# Fitting a minibinder to Mini-ribonuclease 3

The binder covers a mostly helical face of bacterial Mini-ribonuclease 3, where exposed leucine, valine and tyrosine side chains lie among acidic, basic and uncharged polar groups. The binder itself has 69 residues and meets this surface with two helices and the loop between them.

Target sequence: MEEKLIVEDNKDFIGIIRQVLDVKQVDVMSYSPLTLAYIGDDAYDLVIRTYLLGKGNMPVNKLNRMADGLVRAKAQSDMMDVIEPMLDEEEHAVYKRGRNAKSYTKAKNATVADYRRATGFEALMGYLYLQGRYVRMVELIRAGIIERLDADEI

Starting binder sequence: SLSEEERRDAIEFLRGEVRKTEATKERFIVEYNLNPGLAPEEEFEGIIRALERKIARLERRIRELEAMQ

Predicted starting complex, target first:
């Protein structure tokens, strides 16, 4: 069988990045939880902005406000109420590494609890992005935001 | 050349981007102070510096737009 010699632009974005920029493929689980969250923050933001740009013509500052409502820590934390039960064992382990299990036994500080859940969510997004699992990544995002979109969050 | 309205809209957009990047930086600092196991210290400092460089770039673009007449 003839080998594929041409990089397929729409098949594996992370693979294209690695091949064209000549960087090694690494074990994604070897990245720290914070590094996964760092890249996941950007990857999630790109998905949200791409989605919002596709919804139609509106002023850019309205787009920015809508994006902020979906990417801030509270929103990401709330999304995890829907997303967490959907996760397989490996995905859940990544989320928990980013969430930081060394919290106090009580979550009285809601801002800290939201930050931890948001960091866990972003670590999961970074993991899926670096693995090239874009369909899974976007499916989880859709599930997490669908009720907010149905409520006409503008 | 941008109209005055377009310039003000661009500045408002960029300030939104600054606020978002500052919020991410603040969250990572809070998280790291609570759990230094999230990353080696050098890696954490590198991530914070990257966010700070992004903020500086955005603020420079704001200043350039504000200087336009």
């Amino acid at each position: 069988m003839e080998e594929k010699l041409i990089v397929e632009d729409n098949k594996d974005f992370i693979g294209i990045i690695r091949q064209v920029l000549d960087v090694k493929q690494v074990d994604v689980m070897s990245y720290s939880p914070l590094t996964l969250a760092y890249i996941g923050d950007d990857a999630y933001d790109l998905v949200i902005r791409t989605y919002l740009l596709g919804k139609g013509n509106m002023p850019v500052n309205k787009l920015n406000r809508m994006a902020d409502g979906l990417v801030r820590a509270k929103a990401q934390s709330d999304m995890m109420d829907v997303i967490e039960p959907m996760l397989d064992e490996e995905e859940h382990a990544v989320y928990k590494r980013g969430r930081n299990a060394k919290s106090y036994t009580k979550a009285k500080n809601a801002t800290v609890a939201d930050y931890r859940r948001a960091t866990g969510f972003e670590a999961l997004m970074g993991y899926l992005y670096l693995q090239g699992r874009y369909v899974r990544m976007v499916e989880l995002i859709r599930a997490g935001i669908i009720e907010r979109l149905d409520a006409d969050e503008i | 050349s941008l109209s005055e309205e377009e310039r003000r809209d661009a500045i408002e957009f960029l300030r939104g981007e600054v606020r978002k990047t500052e919020a991410t930086k603040e969250r990572f600092i809070v998280e790291y102070n609570l759990n230094p196991g999230l990353a080696p210290e050098e890696e954490f400092e590198g991530i914070i510096r990257a966010l700070e460089r992004k903020i500086a770039r955005l603020e420079r673009r704001i200043r350039e737009l504000e200087a336009m007449q």

All structures and outcomes here are computed predictions, with no experiment behind them. Each variant is built on the current lead, initially the starting binder, and judged against it. Edits always refer to the binder.

## 1. F13Y+K20Y

On the first helix, F13 rests against target V60 and N64 and shares a backbone hydrogen bond with target N61, while K20 forms a salt bridge with target D45. With tyrosine at both positions, predicted affinity falls, and the starting binder stays.

The model cannot place this variant reliably. Either the lost charge pair or an awkward new hydroxyl could be responsible.

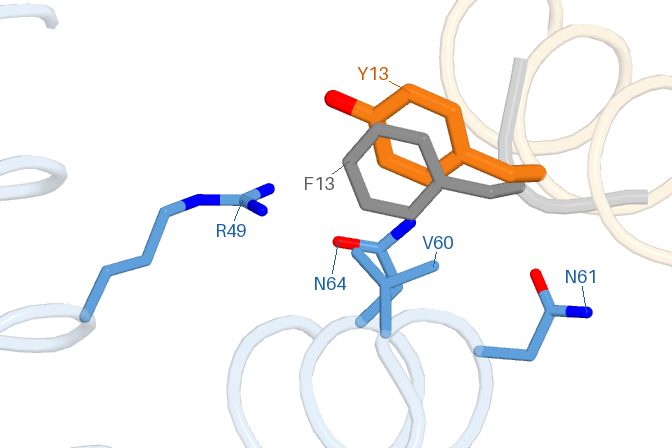
F13Y near target R49, V60, N61 and N64, with the old side chain in gray, the new one in orange and target residues in blue. Here and below, any dashes link polar atoms that lie close in one sampled model; the description keeps to bonds found in a majority of the models.

## 2. D9L+Y32V

Binder D9 has a backbone hydrogen bond with target N61, and binder Y32 only grazes target L34. The pair of edits is predicted to be strongly deleterious and is dropped.

No dependable complex emerges. Leucine may suit the surroundings of position 9 poorly, or valine, a weak helix former, may unsettle the first helix.

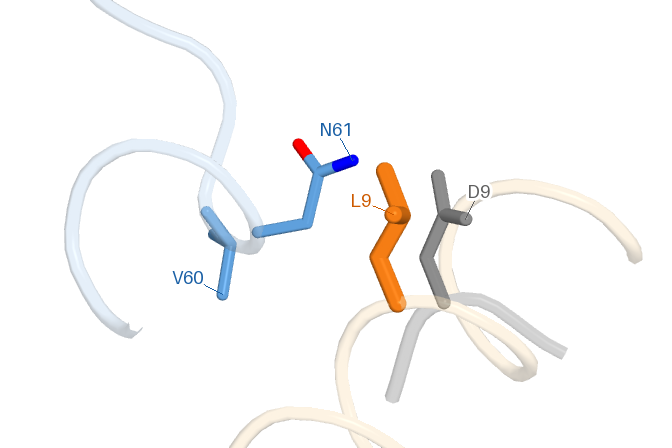
D9L beside target V60 and N61.

## 3. D9Y

Here D9, with its backbone link to target N61, changes alone. Predicted affinity decreases sharply, so aspartate remains.

The binding mode is uncertain, but an edit here is evidently enough to upset the prediction. A backbone bond need not depend on the side chain, so the cause may be added bulk or lost charge.

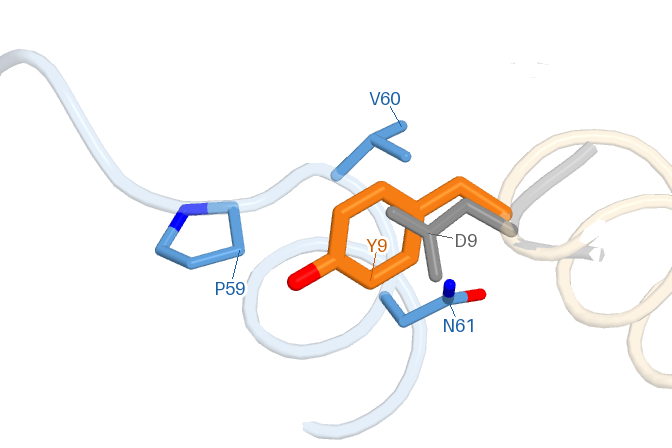
D9Y laid onto the earlier design's pose, with target P59, V60 and N61.

## 4. E17D+L34I

Binder E17 pairs with target R49, and binder L34, at the end of the first helix, lightly brushes target N100, V112 and R116. Predicted affinity rises, and this variant becomes the current lead.

D17 keeps the salt bridge, though it lies near the like charge of target D45, and I34 settles against target V112. Elsewhere, binder R19 gains a salt bridge to target D68, binder T24 a hydrogen bond to target D41, and binder E12 a backbone hydrogen bond to target N64. Binder D9, E12 and F13 lose their hydrogen bonds to target N61. The helix seems to reseat itself, but neither edit can be credited alone.

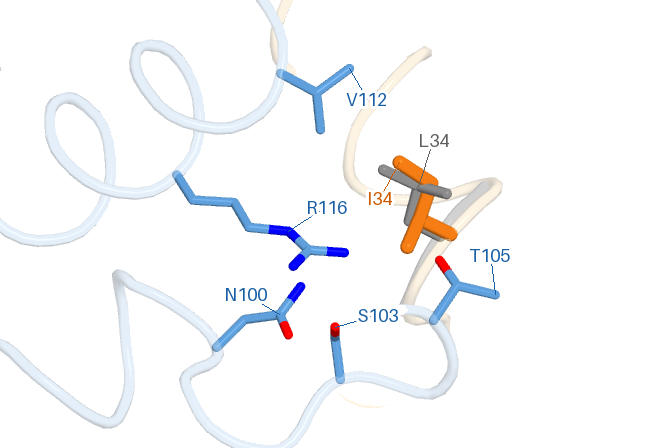
L34I among target N100, T105, V112 and R116.

## 5. R27D

Binder R27 lies along target Y115 and A118, hydrogen bonds to target T119 and forms a salt bridge with target E122. With aspartate there, the design is far less likely to bind, by the model, and the edit is discarded.

There is no trustworthy structure to inspect. Aspartate is probably too short to make those contacts, and it would face target E122 with a like charge.

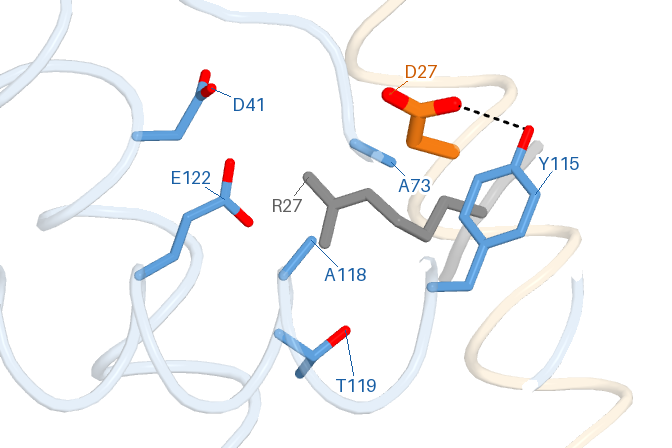
R27D with target Y115, A118, T119 and E122.

## 6. K20E+R27S

In the current lead, K20 pairs with target D41 and touches target D45, while R27 reaches target Y115, A118, T119 and E122. Predicted affinity falls steeply, and neither edit is kept.

The model finds no settled arrangement. Removing two positive charges and adding a negative one plausibly works against this acidic stretch of the target, although each edit's share is unknown.

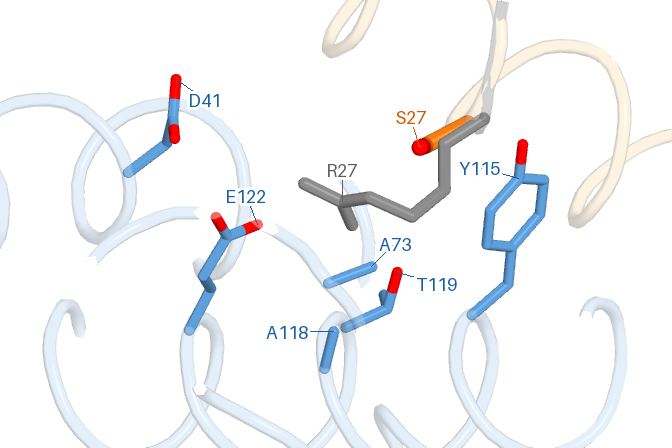
R27S laid onto the earlier design's pose, near target D41, Y115, T119 and E122.

## 7. A50G+L51Y

On the second helix, A50 just reaches target Y38, and L51 sits against the same residue. These edits are predicted to be highly deleterious, leaving the current lead in place.

With the docking unresolved, the cause is a guess: glycine may loosen the helix, and tyrosine may be too large for the space beside target Y38.

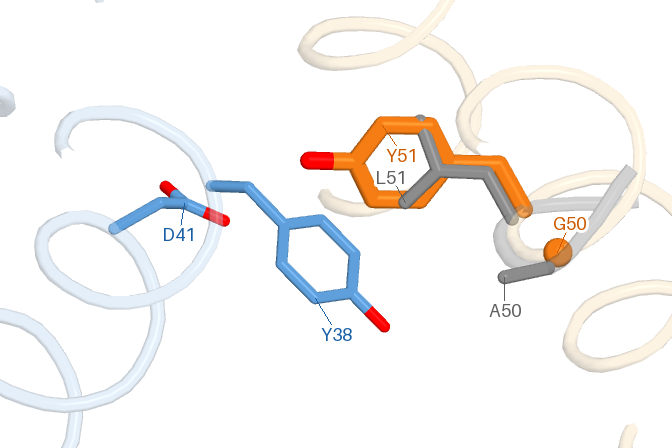
A50G+L51Y next to target Y38 and D41.

## 8. R19N+T24Y

Binder R19 forms a salt bridge with target D68, and binder T24 hydrogen bonds to target D41. A large decrease in predicted affinity follows, and both edits are set aside.

The new contacts cannot be read with confidence. Tyrosine could crowd a site that accommodates a small threonine, and asparagine cannot supply the charge pair.

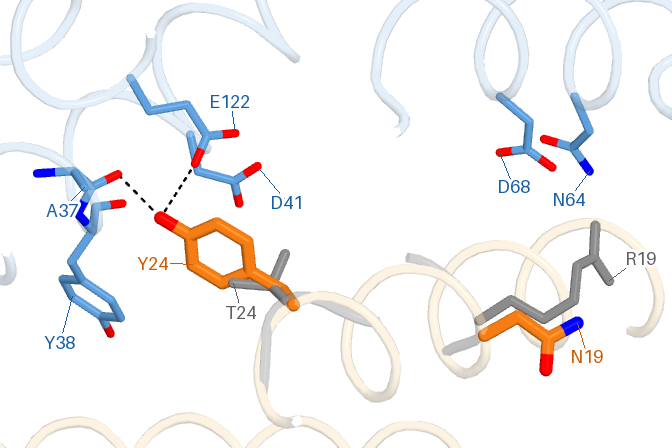
R19N+T24Y with target A37, Y38, D41, N64 and D68.

## 9. R19K+K54A

Both old residues make salt bridges, R19 with target D68 and K54 with target D42. The combination is predicted to be neutral, and the current lead is retained.

K19 still pairs with target D68, whereas A54 makes no lasting contact. The simplest reading is that lysine can stand in at position 19 and the bridge from position 54 adds little, though opposing effects could be cancelling.

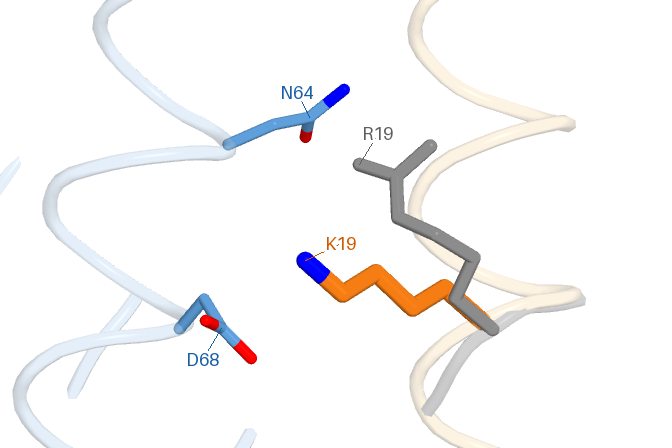
R19K beside target N64 and D68.

## 10. R27M

Methionine replaces the arginine that contacts target Y115 and A118 and makes polar bonds to target T119 and E122. Predicted affinity decreases, so R27 stays.

M27 lies against target Y115 and E122 without the hydrogen bond or salt bridge. The penalty is smaller than with aspartate, suggesting that a long, uncharged side chain does part of the job and that arginine's charged tip supplies the rest.

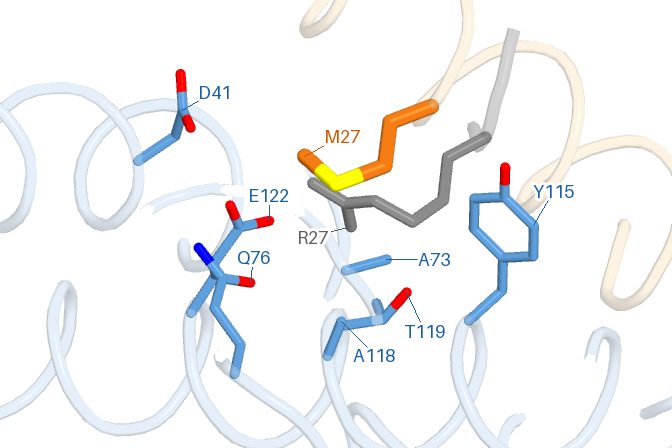
R27M among target Y115, A118, T119 and E122.

## 11. F28L

Binder F28 nestles among target L34, A37 and Y38. By the model, the leucine variant is less likely to bind, and it is not carried forward.

Of those partners, L28 reaches only target L34. The backbone hydrogen bond between binder L38 and target L34 disappears, and binder R27 trades its hydrogen bond to target T119 for one to target Q76, also touching target A73. The phenyl ring appears to fill this hydrophobic patch and hold neighbouring contacts in register.

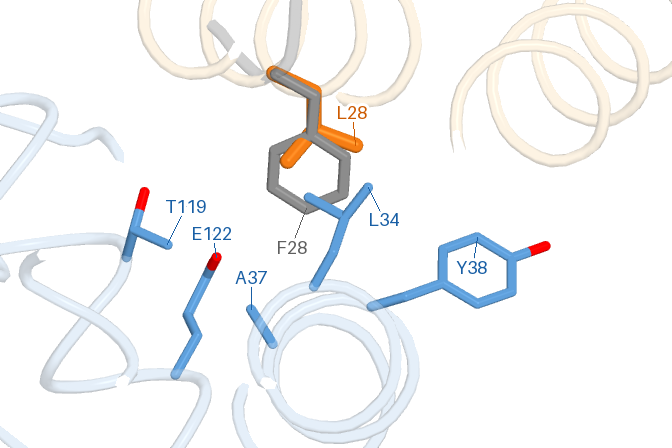
F28L facing target L34, A37 and Y38.

## 12. D17P+F44T

Binder D17 pairs with target R49 close to target D45, and F44 on the second helix leans on target L34. Predicted affinity falls a long way, and the current lead is unchanged.

No clear binding geometry results. Proline would be expected to disrupt the first helix and remove its bridge to target R49, while threonine offers much less hydrophobic surface than phenylalanine. Either might suffice.

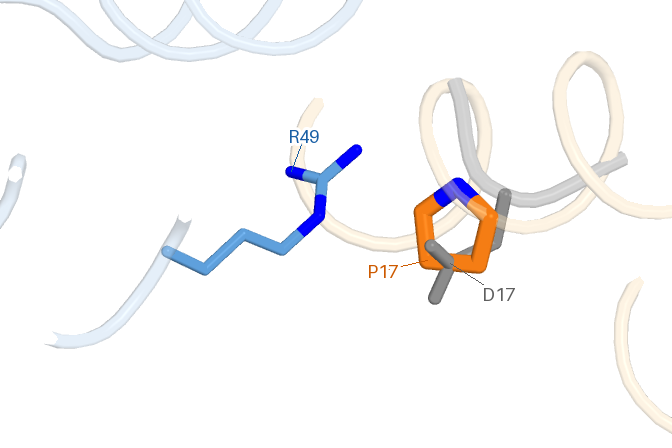
D17P near target R49.

## 13. F28Q+N35H

F28 covers target L34, A37 and Y38, while N35 in the binder's loop touches and hydrogen bonds to target N100. This variant is predicted to be severely deleterious and goes no further.

Its placement is unreliable. A polar glutamine probably serves the hydrophobic patch poorly, in keeping with the loss seen for leucine, but the histidine may contribute too.

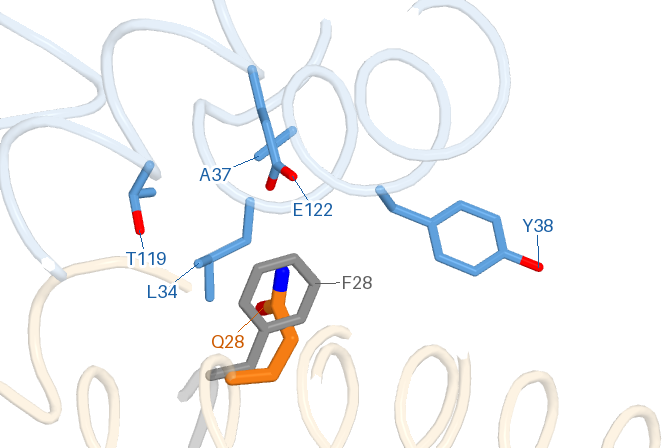
F28Q with target L34, A37 and Y38.

## 14. D9I+I47R

In the current lead, D9 touches target V60, and I47 fits against target L34 and Y38. The model makes the edited binder much less likely to bind, so both original residues remain.

The prediction gives no firm contacts. Arginine would bring a long, charged group into a hydrophobic patch. However, the earlier variants that replace D9 also fare badly, so I47R cannot take the blame alone.

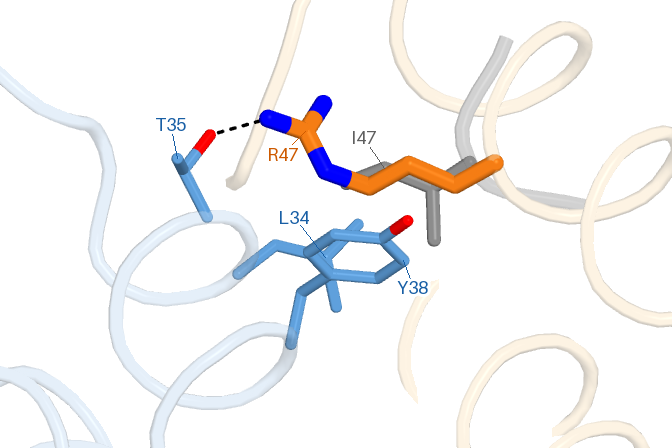
I47R beside target L34, T35 and Y38.

## 15. K20R+N35D

Binder K20 bridges to target D41 and lies against target D45, and binder N35 hydrogen bonds to target N100. Together the edits are predicted to be beneficial, and both join the current lead.

R20 takes different partners, forming a salt bridge with target D68, a hydrogen bond with target N64 and a contact with target V71, despite the nearby positive charge of target R49. D35 still touches target N100 but loses the hydrogen bond. Arginine's longer reach is a plausible source of the gain, although no variant separates the two edits.

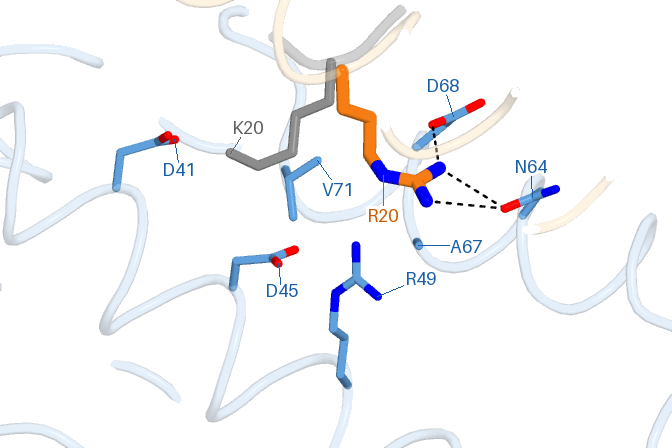
K20R among target D41, D45, R49, N64, D68 and V71.

## 16. L51A

Alanine replaces the leucine that rests against target Y38. Predicted affinity falls, and L51 is kept.

A51 has no persistent contact with the target, and the salt bridge from binder K54 to target D42 also goes. Since that bridge seems dispensable in variant 9, the lost hydrophobic contact is the likelier cause.

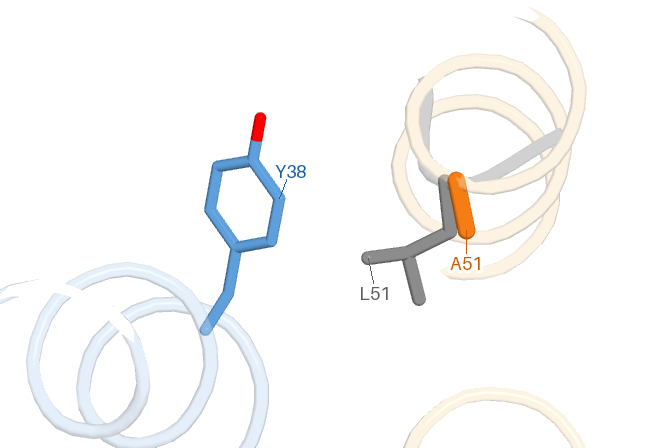
L51A opposite target Y38.

## 17. E31L

Binder E31 contacts target Y115 and T119, with hydrogen bonds to target T119 and the backbone of target R116. With leucine here, predicted affinity increases, and the variant becomes the current lead.

L31 gives up the hydrogen bonds and fits against target Y115, R116 and T119. These residues offer considerable nonpolar surface, so leucine probably covers them without the cost of stripping water from a carboxylate.

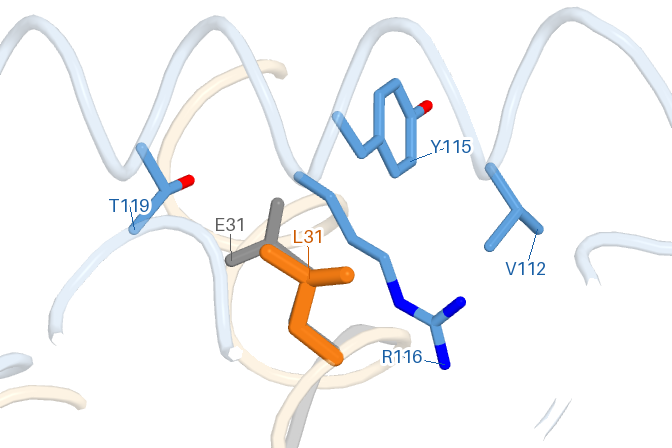
E31L with target V112, Y115, R116 and T119.

## What this target wants from a binder

The best design overall is variant 17, which carries E17D+K20R+E31L+L34I+N35D. Its predicted affinity is far above that of the starting binder, and its interface is modelled with confidence.

Final binder sequence: SLSEEERRDAIEFLRGDVRRTEATKERFIVLYNIDPGLAPEEEFEGIIRALERKIARLERRIRELEAMQ

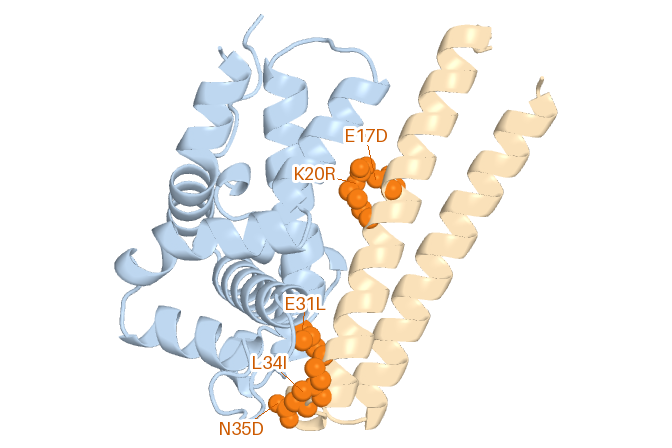
The whole final complex, with the target in pale blue, the binder in pale orange and side chains that differ from the start as orange spheres.

The predictions favor hydrophobic cover over target L34, A37 and Y38, supplied by an aromatic ring at binder position 28 together with binder F44, I47 and L51. Around target Y115 they favor arginine at binder position 27, which also reaches target T119 and E122, and leucine over glutamate at position 31. Binder I34 extends this nonpolar contact to target T105 and V112.

Polar contacts complete the modelled interface. Binder D17 pairs with target R49, and binder R19 and R20 with target D68, with lysine apparently acceptable at position 19. Binder E43 hydrogen bonds to target S32 and T35, while the loop meets target N100 and the backbone of target L34. The support for binder D17 with I34, and R20 with D35, applies to each pair jointly.

The predictions disfavor removing arginine from binder position 27, shrinking position 28 or 51, and putting a bulky, uncharged residue at position 9, a sensitivity the contacts do not explain. On the weaker evidence of paired edits, they also argue against proline or glycine within the helices, an acid at position 20, tyrosine at positions 24 and 51, and polar or charged side chains facing the hydrophobic patch around target L34.